# Designing a nanobody against ZapC

The target was cell division protein ZapC from Vibrio vulnificus.

Target sequence: MLKPSDKWSWYFDKPSGRLMLDLGDRYLFQTNLSDKLLVDCAFSYNDFTVDDASAFQTFKECLSSLDLSEYRRDELTLYCVAAKRFHKPVQPKSWFFHSTGSDYQPSEGELVQLQNGLNQGLFIVLEAGDNASLVSCVELEGFMLSGSKSLSYGEAIKVMHDRMSTAARMNTLMPMALVG

Starting nanobody, numbered sequentially along the chain: EVQLLESGGGEVQPGGSLRLSCAASGFTVSDHDMSWYRQAPGKQREWVSHIDTDGNTLYAESVKGRFTISRDNAKNTLYLQMSSLRAEDTAVYYCARYAYYGKFVEQVWGQGTLVTVKP

Predicted complex (target, then binder):
């Protein structure tokens, strides 16, 4: 089971052009953040902080209700922590999504639904702003933005809140572990 | 089991040349991305050079034009040809092998070989 450690650290990997997480003991995790997506401090060495560990726990718990393998859940959890800390500020790209007609304020770690004329999908909120949030795609198959653009699993996008709706957990009958 | 053994280090005059070798066992060098790193006393380990499975190479700016990474698949060995050596190249040099399991990566290191460029 993957657990945060005080030996974990972030660094920018020049060969791959990606932010990496050094897990210690010869293991690394390859994030989905390339140089164009990163804040300036990501290019220096960074400790995996108490705040990073807290975010890890929060995102992993929020993702526990999804039908994901342990590998996919850990992968997405780490993508979320990386993006929350190191994703550069971006403008919302709300034109890819249909308005819901009203606004609400999501919170970090919340699952929200986004939709357009092509598909609908679930996203996890990484950073909630006043009117827009950075969210990450939790769909293994991705999410089509247009006929020529799509988001991959774990890829982040900033979207105005008037495109989001609360995601009802369709299979939210009490988990058997909690009942038993 | 997977092992890497560096050799070829030693003392050299400024402007001189050395070739480092990294003999591999337990895996085929051409099936993996491989790198050279170095660590000078009191400093963090820094990346030097990389070769991917397709043979594409990358170099740190500080060594570009002076160092060449290559491999010999028949000998299952990774090389670093170093020329125009400078005092700041003094370090223990390590080779590293990458094994990818999706987005998780295992990195295996050798014991290192010391290169000393005399002042």
């Amino acid at each position: 089971m993957l657990k945060p450690s005080d030996k974990w650290s972030w660094y920018f990997d020049k060969p791959s052009g990606r932010l990496m997480l050094d897990l210690g003991d010869r293991y690394l995790f390859q994030t989905n953040l390339s140089d164009k997506l990163l804040v300036d401090c990501a290019f220096s060495y960074n400790d995996f902080t108490v705040d990073d560990a807290s975010a890890f726990q929060t995102f992993k718990e929020c993702l526990s209700s999804l039908d994901l393998s342990e590998y996919r859940r850990d992968e997405l959890t780490l993508y979320c922590v990386a993006a929350k800390r190191f994703h550069k500020p971006v403008q919302p790209k709300s034109w890819f999504f249909h308005s819901t007609g009203s606004d609400y304020q999501p919170s970090e770690g919340e699952l929200v639904q986004l939709q357009n004329g092509l598909n609908q999908g679930l996203f996890i909120v990484l950073e909630a702003g006043d009117n827009a949030s950075l969210v990450s795609c939790v769909e293994l198959e991705g999410f089509m933005l247009s006929g020529s653009k799509s988001l991959s699993y774990g890829e982040a996008i900033k979207v105005m809140h008037d495109r989001m709706s609360t995601a009802a957990r369709m299979n939210t009958l009490m988990p058997m572990a909690l009942v038993g | 089991e997977v092992q890497l053994l560096e050799s070829g280090g030693g003392e050299v005059q400024p402007g001189g040349s050395l070739r480092l070798s990294c003999a591999a066992s337990g895996f085929t060098v051409s099936d993996h991305d491989m790198s050279w790193y170095r660590q000078a006393p009191g400093k963090q380990r820094e990346w030097v050079s990389h070769i991917d499975t397709d043979g594409n190479t990358l170099y740190a700016e500080s060594v570009k034009g002076r160092f060449t990474i290559s491999r010999d698949n028949a000998k299952n060995t990774l090389y670093l040809q170093m020329s125009s050596l400078r005092a700041e190249d003094t370090a223990v040099y390590y080779c590293a092998r990458y094994a990818y399991y999706g987005k998780f990566v295992e990195q295996v290191w050798g014991q290192g070989t010391l290169v000393t460029v005399k002042p």

All structures and binding outcomes described here were computed by a model rather than measured.

## Design 1: position 103

Mutating the binder's lysine 103 to threonine, in the CDR3 loop, was predicted to leave binding essentially unchanged. Both residues lay against the target's Phe29 and Glu75, with backbone hydrogen bonds to its Gln30 and Tyr71. The threonine hydroxyl added hydrogen bonds to Tyr71 and Glu75, without evident benefit. The starting nanobody remained the baseline, the best design so far.

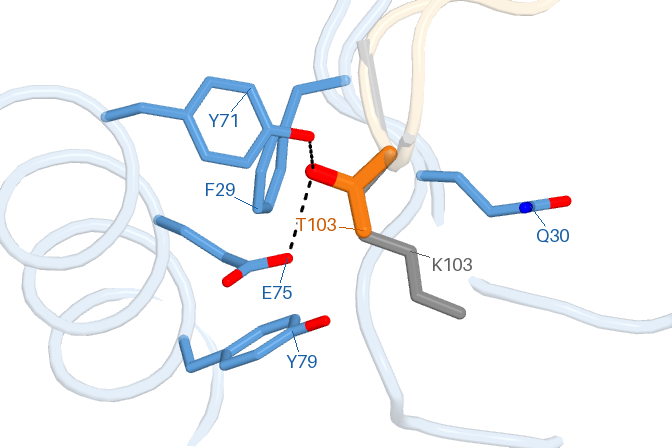
Lysine 103 (gray) to threonine (orange), with target residues including Phe29, Gln30, Tyr71 and Glu75 in blue. The close-ups each come from a single predicted structure, whose polar contacts are dashed; the text counts only contacts that most of the models share.

## Design 2: position 104

Changing phenylalanine 104 to serine had a strongly negative predicted effect. The ring had nestled among the target's Leu2, Leu23, Phe29, Tyr71 and Leu78, whereas the serine variant could not be placed reliably on ZapC. A small polar side chain probably left this hydrophobic cluster unfilled. Phe104 was kept.

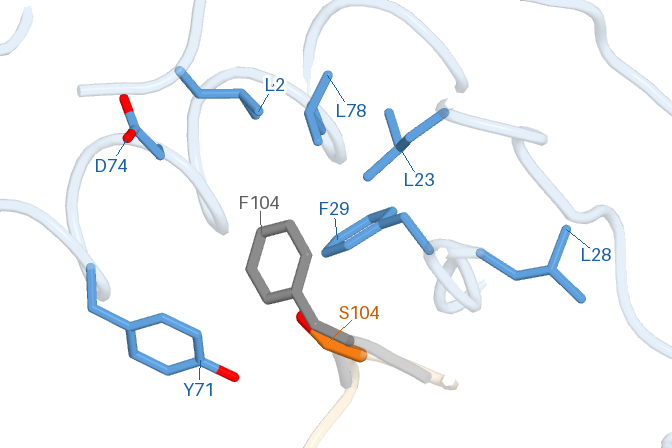
Phenylalanine 104 to serine, shown with the target's Leu2, Leu23, Phe29, Tyr71 and Leu78.

## Design 3: position 105

The mutation of valine 105 to tyrosine was predicted to diminish binding greatly. Tyrosine preserved valine's packing and backbone hydrogen bonding with the target's Leu28, and also reached Met20. Elsewhere, however, the binder's Trp47, His50 and Lys103 lost contact with the target's Lys14, Pro15 and Glu75, respectively. The larger ring may have shifted the whole nanobody, and it was not carried forward.

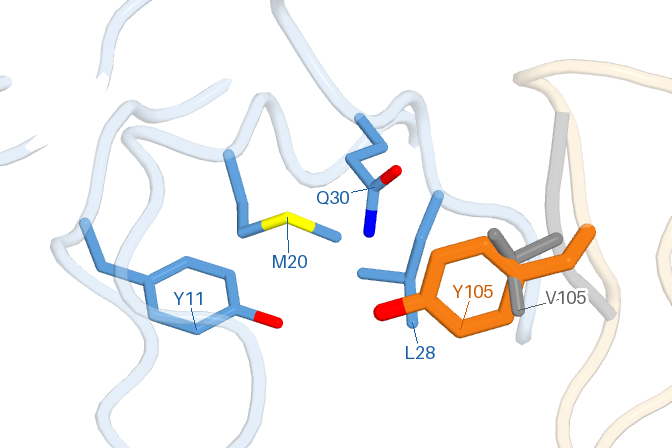
Valine 105 to tyrosine beside the target's Tyr11, Met20, Leu28 and Gln30.

## Design 4: positions 103 and 105

Together, lysine 103 to threonine and valine 105 to isoleucine were predicted to boost binding slightly. Thr103 again hydrogen-bonded to the target's Tyr71 and Glu75, while Ile105 retained valine's contacts with the target's Leu28. Since threonine alone had been neutral, the gain probably came from isoleucine or the combination. Like valine, isoleucine is beta-branched and suits an extended strand, but it offers a little more hydrophobic surface. This design became the baseline.

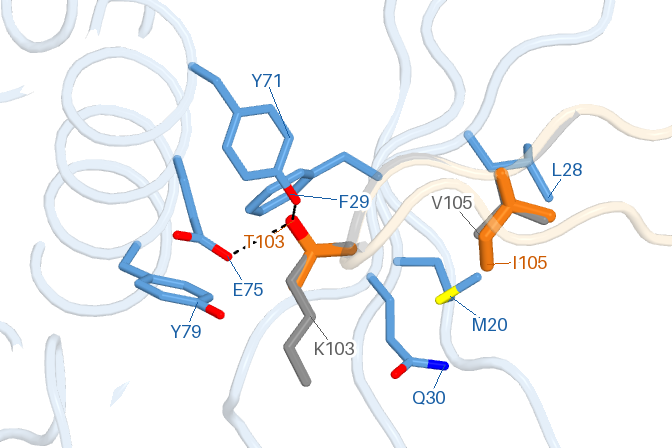
Lysine 103 to threonine and valine 105 to isoleucine, with the target's Leu28, Phe29, Gln30, Tyr71 and Glu75.

## Design 5: position 103

The predicted effect of threonine 103 to leucine was negative. Leucine lay against the target's Phe29, Glu75 and Tyr79, but lacked the hydroxyl's hydrogen bonds, and its backbone bonded to Glu75 instead of Tyr71. Further along, the binder's Ile105 lost its packing with the target's Leu28, and its Glu106 lost a salt bridge to the target's Arg26. Lysine had managed without a hydroxyl, so a disturbed loop seemed the likelier explanation. Thr103 stayed.

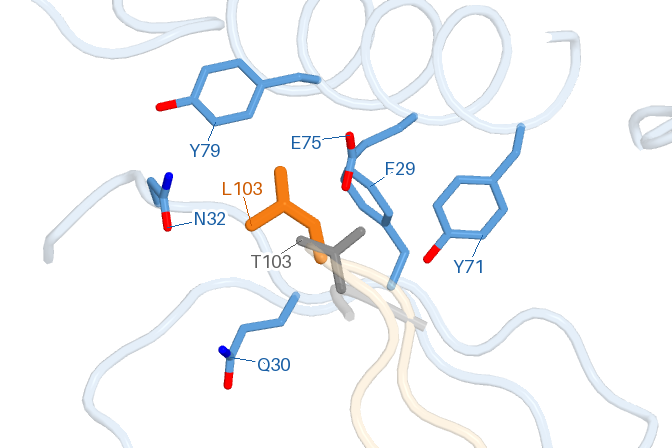
Threonine 103 to leucine among the target's Phe29, Gln30, Tyr71, Glu75 and Tyr79.

## Design 6: positions 102, 105 and 106

This design combined glycine 102 to leucine, isoleucine 105 to asparagine and glutamate 106 to tyrosine, and was predicted to diminish binding sharply. No trustworthy complex emerged. In the baseline, these residues had respectively grazed the target's Tyr71, rested against Leu28 and paired with the charge of Arg26. Added bulk, lost hydrophobicity or lost charge could each have contributed, and all the mutations were dropped.

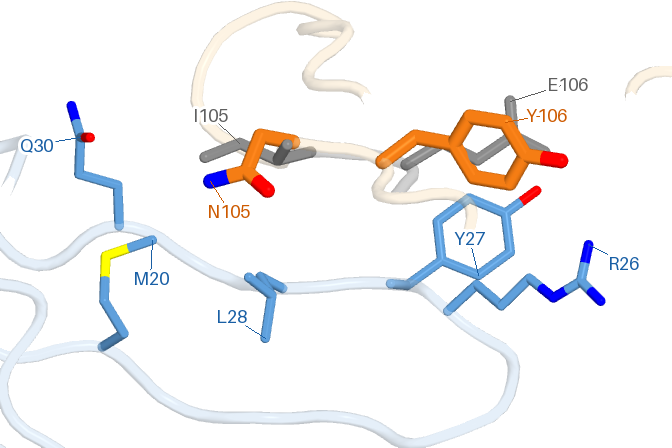
Isoleucine 105 to asparagine and glutamate 106 to tyrosine, with the target's Arg26, Tyr27 and Leu28.

## Design 7: positions 100, 105 and 106

For tyrosine 100 to serine, isoleucine 105 to valine and glutamate 106 to valine, the predicted effect was strongly negative. The nanobody's placement was too uncertain to interpret. Val105 had been tolerated earlier, so suspicion fell on losing Glu106, which engaged the target's Arg26 and Tyr27, or Tyr100, which only brushed its Gln30. The baseline stood.

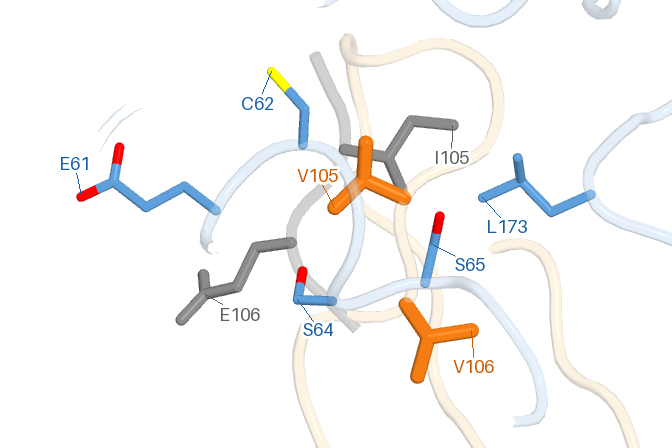
Isoleucine 105 to valine and glutamate 106 to valine, with the old binder overlaid on the new pose near the target's Glu61, Cys62, Ser64, Ser65 and Leu173.

## Design 8: positions 50 and 104

Pairing histidine 50 to tryptophan with phenylalanine 104 to methionine made little difference to predicted binding. In CDR2, Trp50 maintained the contact with the target's Pro15. Met104 kept the target's Leu23 and Phe29 and added Tyr27, but no longer reached Leu2, Tyr71 or Leu78. The binder's Ile105 gained contacts with the target's Met20 and Gln30. Hydrophobic methionine apparently served where serine had not, although Trp50 might have masked a cost. Neither mutation was retained.

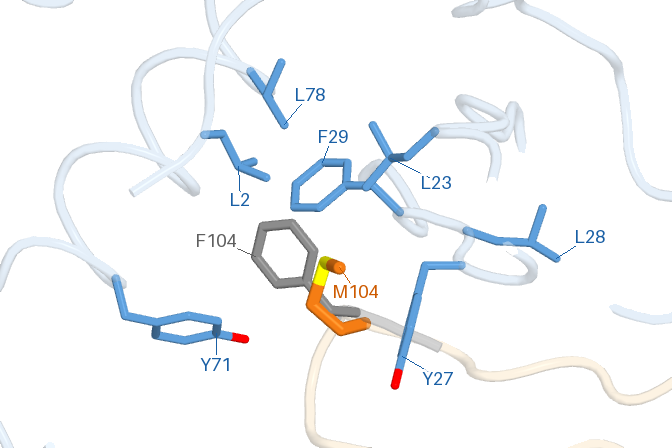
Phenylalanine 104 to methionine amid the target's Leu2, Leu23, Tyr27, Phe29, Tyr71 and Leu78.

## Design 9: position 102

Mutating glycine 102 to isoleucine was predicted to diminish binding severely. Isoleucine pressed against the target's Tyr71, which glycine had only skimmed, and nearby binder residues gained contacts too. These additions did not explain the result. Possibly the loop needed a backbone shape that glycine adopts easily and a branched residue resists. Gly102 remained.

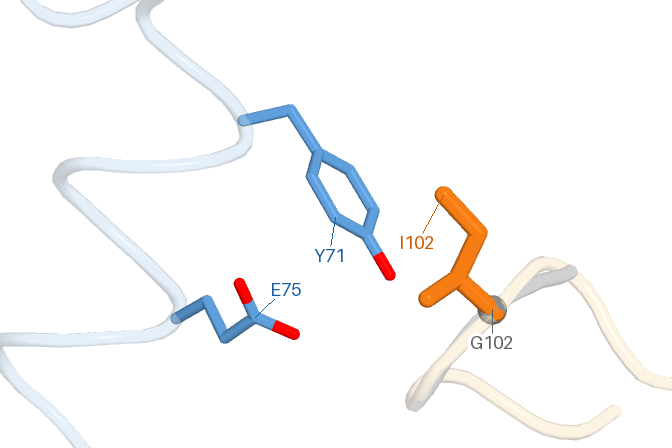
Glycine 102 to isoleucine next to the target's Tyr71 and Glu75.

## Design 10: position 106

Glutamate 106 to tryptophan had a negative predicted effect. The salt bridge to the target's Arg26 and the packing with Tyr27 gave way to glancing contacts. The binder's Arg45 also sat near Arg26, bringing like charges together, while its Thr103 lost a hydrogen bond to the target's Tyr71 and its Ile105 lost packing with Leu28. The bulky ring seemed a poor fit and was discarded.

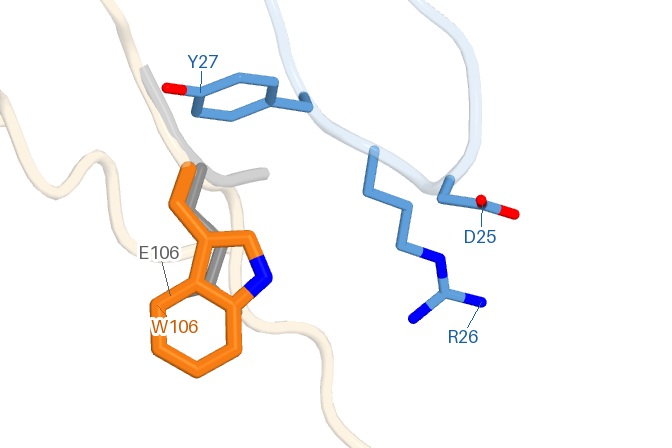
Glutamate 106 to tryptophan by the target's Asp25, Arg26 and Tyr27.

## Design 11: position 106

Changing glutamate 106 to glutamine was predicted to diminish binding greatly. Glutamine stayed against the target's Tyr27 and hydrogen-bonded to it, but could not form the Arg26 salt bridge. New contacts, including a salt bridge from the binder's Arg45 to the target's Asp22, did not compensate, and the binder's Trp47 lost the target's Pro15. Because glutamine resembles glutamate in size, the result suggested that negative charge mattered here. The baseline was unchanged.

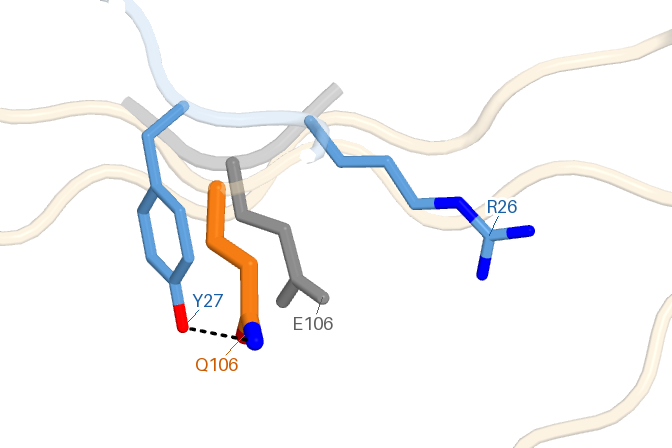
Glutamate 106 to glutamine alongside the target's Arg26 and Tyr27.

## Design 12: positions 102, 103 and 105

With glycine 102 to phenylalanine, threonine 103 to phenylalanine and isoleucine 105 to tryptophan, the predicted effect was heavily negative. The model found no dependable bound arrangement. Large rings may have crowded the stretch whose backbone had bonded to the target's Leu28 and Gln30, though no single mutation could be blamed. None was kept.

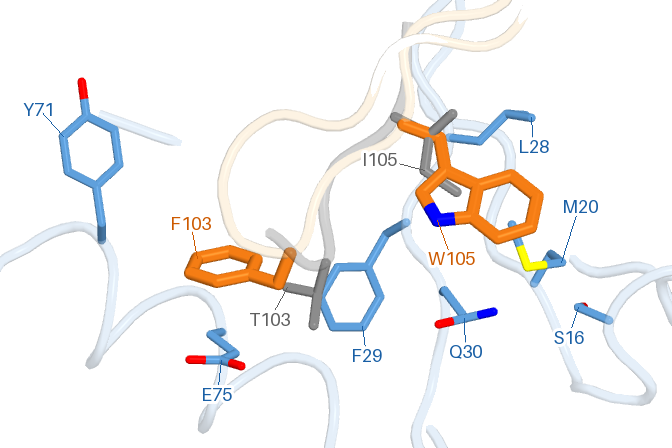
Threonine 103 to phenylalanine and isoleucine 105 to tryptophan, with the target's Met20, Leu28, Phe29, Gln30 and Tyr71.

## Design 13: positions 35 and 104

Serine 35 to tryptophan plus phenylalanine 104 to methionine was predicted to diminish binding sharply. Ser35 in CDR1 had made no stable contact, whereas tryptophan reached the target's Pro15. Met104 had the same partners as in design 8, but the binder's Glu106 lost its salt bridge to the target's Arg26. Since methionine had been tolerated in that other pairing, bulk at position 35 was a plausible but unproven cause. The baseline held.

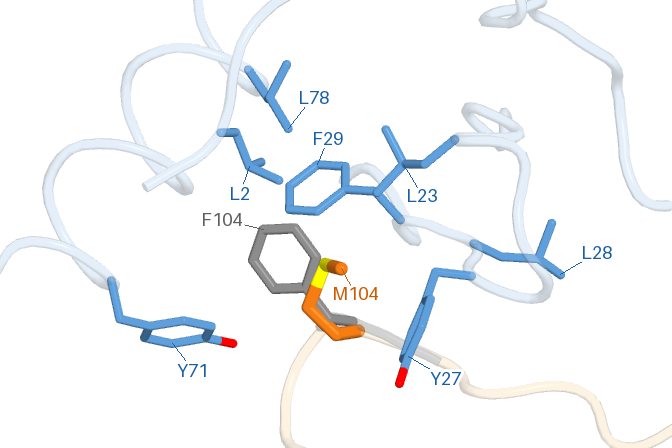
Phenylalanine 104 to methionine, with target residues including Leu23, Tyr27 and Phe29.

## Design 14: position 108

The predicted effect of valine 108 to glutamine was neutral. Both side chains only grazed the target's Arg26. The binder's Thr103 gained packing with the target's Glu75, while its Glu106 lost the Arg26 salt bridge. That loss carried no net penalty, so the value of Glu106 probably went beyond this particular modelled bond. Val108 was retained.

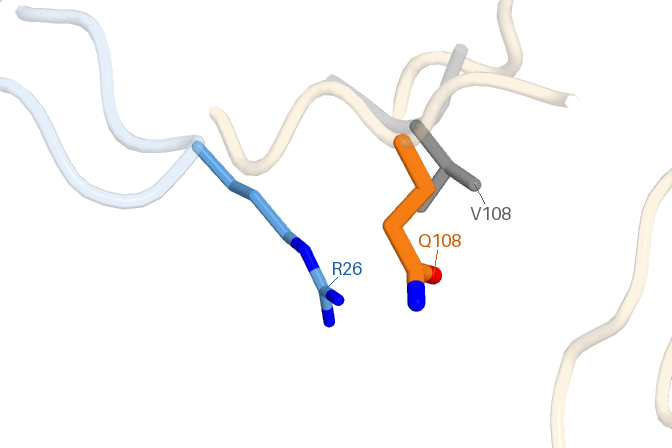
Valine 108 to glutamine near the target's Arg26.

## Design 15: positions 50, 106 and 108

Histidine 50 to tyrosine, glutamate 106 to tyrosine and valine 108 to tryptophan were jointly predicted to diminish binding. Tyr50 still met the target's Pro15, and Trp108 hardly engaged its Arg26. Tyr106 lay against the target's Arg26 and Tyr27 without a salt bridge, while the binder's Arg45 paired with the target's Asp22. The outcome fitted a preference for glutamate at 106 without isolating it, and the design was set aside.

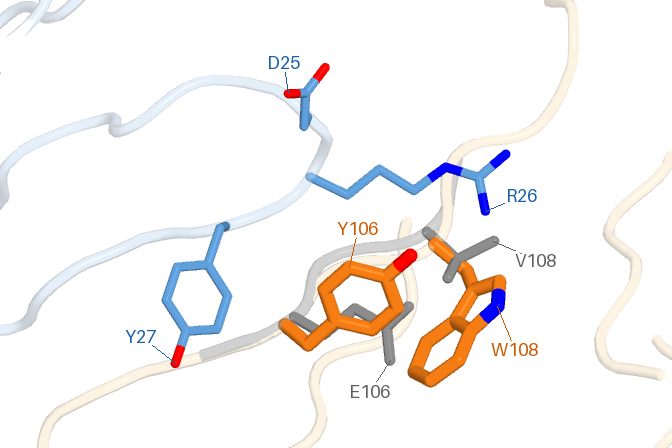
Glutamate 106 to tyrosine and valine 108 to tryptophan, with the target's Asp25, Arg26 and Tyr27.

## Design 16: positions 32, 54 and 107

Combining histidine 32 to tyrosine, aspartate 54 to glycine and glutamine 107 to arginine was predicted to boost binding. Arg107 kept glutamine's backbone bonding with the target's Arg26 and its packing with Leu28. Its long, positive side chain added a salt bridge to the target's Asp22 and a hydrogen bond to Tyr11. Binder positions 32 and 54 made no lasting target contact before or after. Arginine offered the most visible explanation, but its contribution was never separated from theirs. All three mutations entered the baseline.

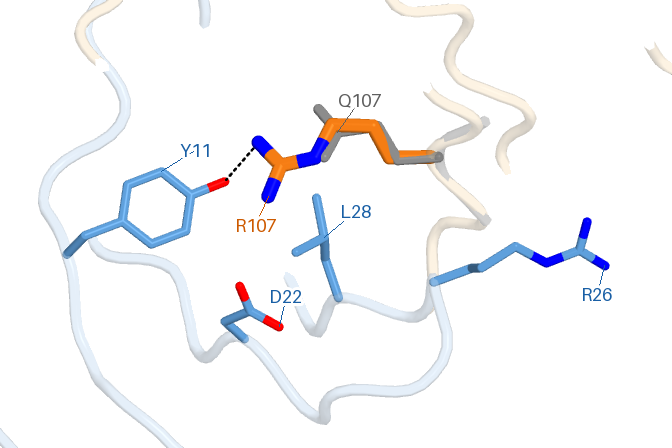
Glutamine 107 to arginine with the target's Tyr11, Asp22, Arg26 and Leu28.

## Design 17: position 100

Mutating tyrosine 100 to histidine had a slightly positive predicted effect. Tyrosine had made marginal contact with the target's Gln30, and histidine had no consistent partner on ZapC, so the contacts left the gain unexplained. His100 joined the baseline.

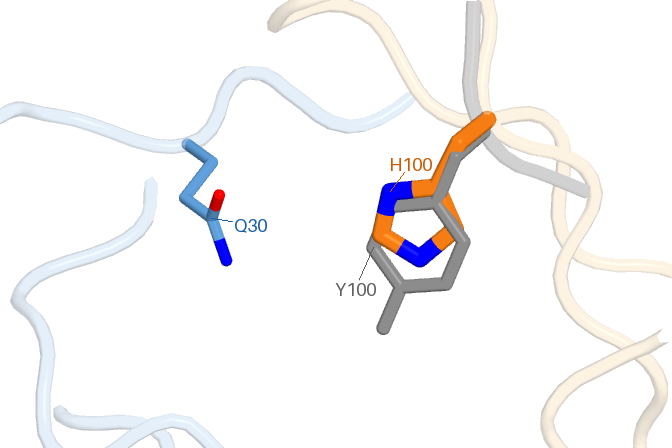
Tyrosine 100 to histidine, shown with the target's Gln30.

## What the predictions favored

Design 17 was the best overall, with far better predicted binding than the starting nanobody. It carried Tyr32, Gly54, His100, Thr103, Ile105 and Arg107.

Final sequence: EVQLLESGGGEVQPGGSLRLSCAASGFTVSDYDMSWYRQAPGKQREWVSHIDTGGNTLYAESVKGRFTISRDNAKNTLYLQMSSLRAEDTAVYYCARYAHYGTFIERVWGQGTLVTVKP

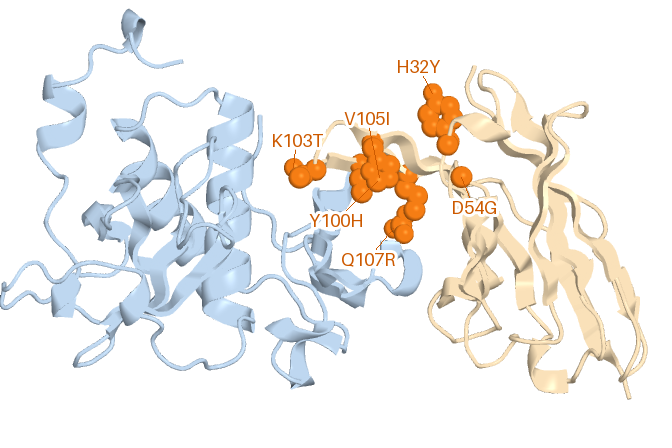
The final complex, with ZapC in pale blue, the nanobody in pale orange and side chains that differ from the start as orange spheres.

The predictions favored a CDR3 lying along a ZapC strand, with binder positions 103, 105 and 107 bonded backbone to backbone with the target's Gln30, Leu28 and Arg26. The binder's Trp47, His50 and Leu58 formed a further patch around the target's Pro15.

Within CDR3, the preferred pattern was glycine at 102, a polar residue such as threonine at 103, a large hydrophobic side chain at 104 and a compact, branched one at 105. Charges in the best design complemented the target, with Glu106 facing its Arg26 and Arg107 facing its Asp22.

The predictions argued against bulk at 102, leucine at 103, a small polar residue at 104, aromatic rings at 105 and removing the charge at 106. Extra contacts alone were a poor guide, since several designs gained them and were still predicted to bind more weakly.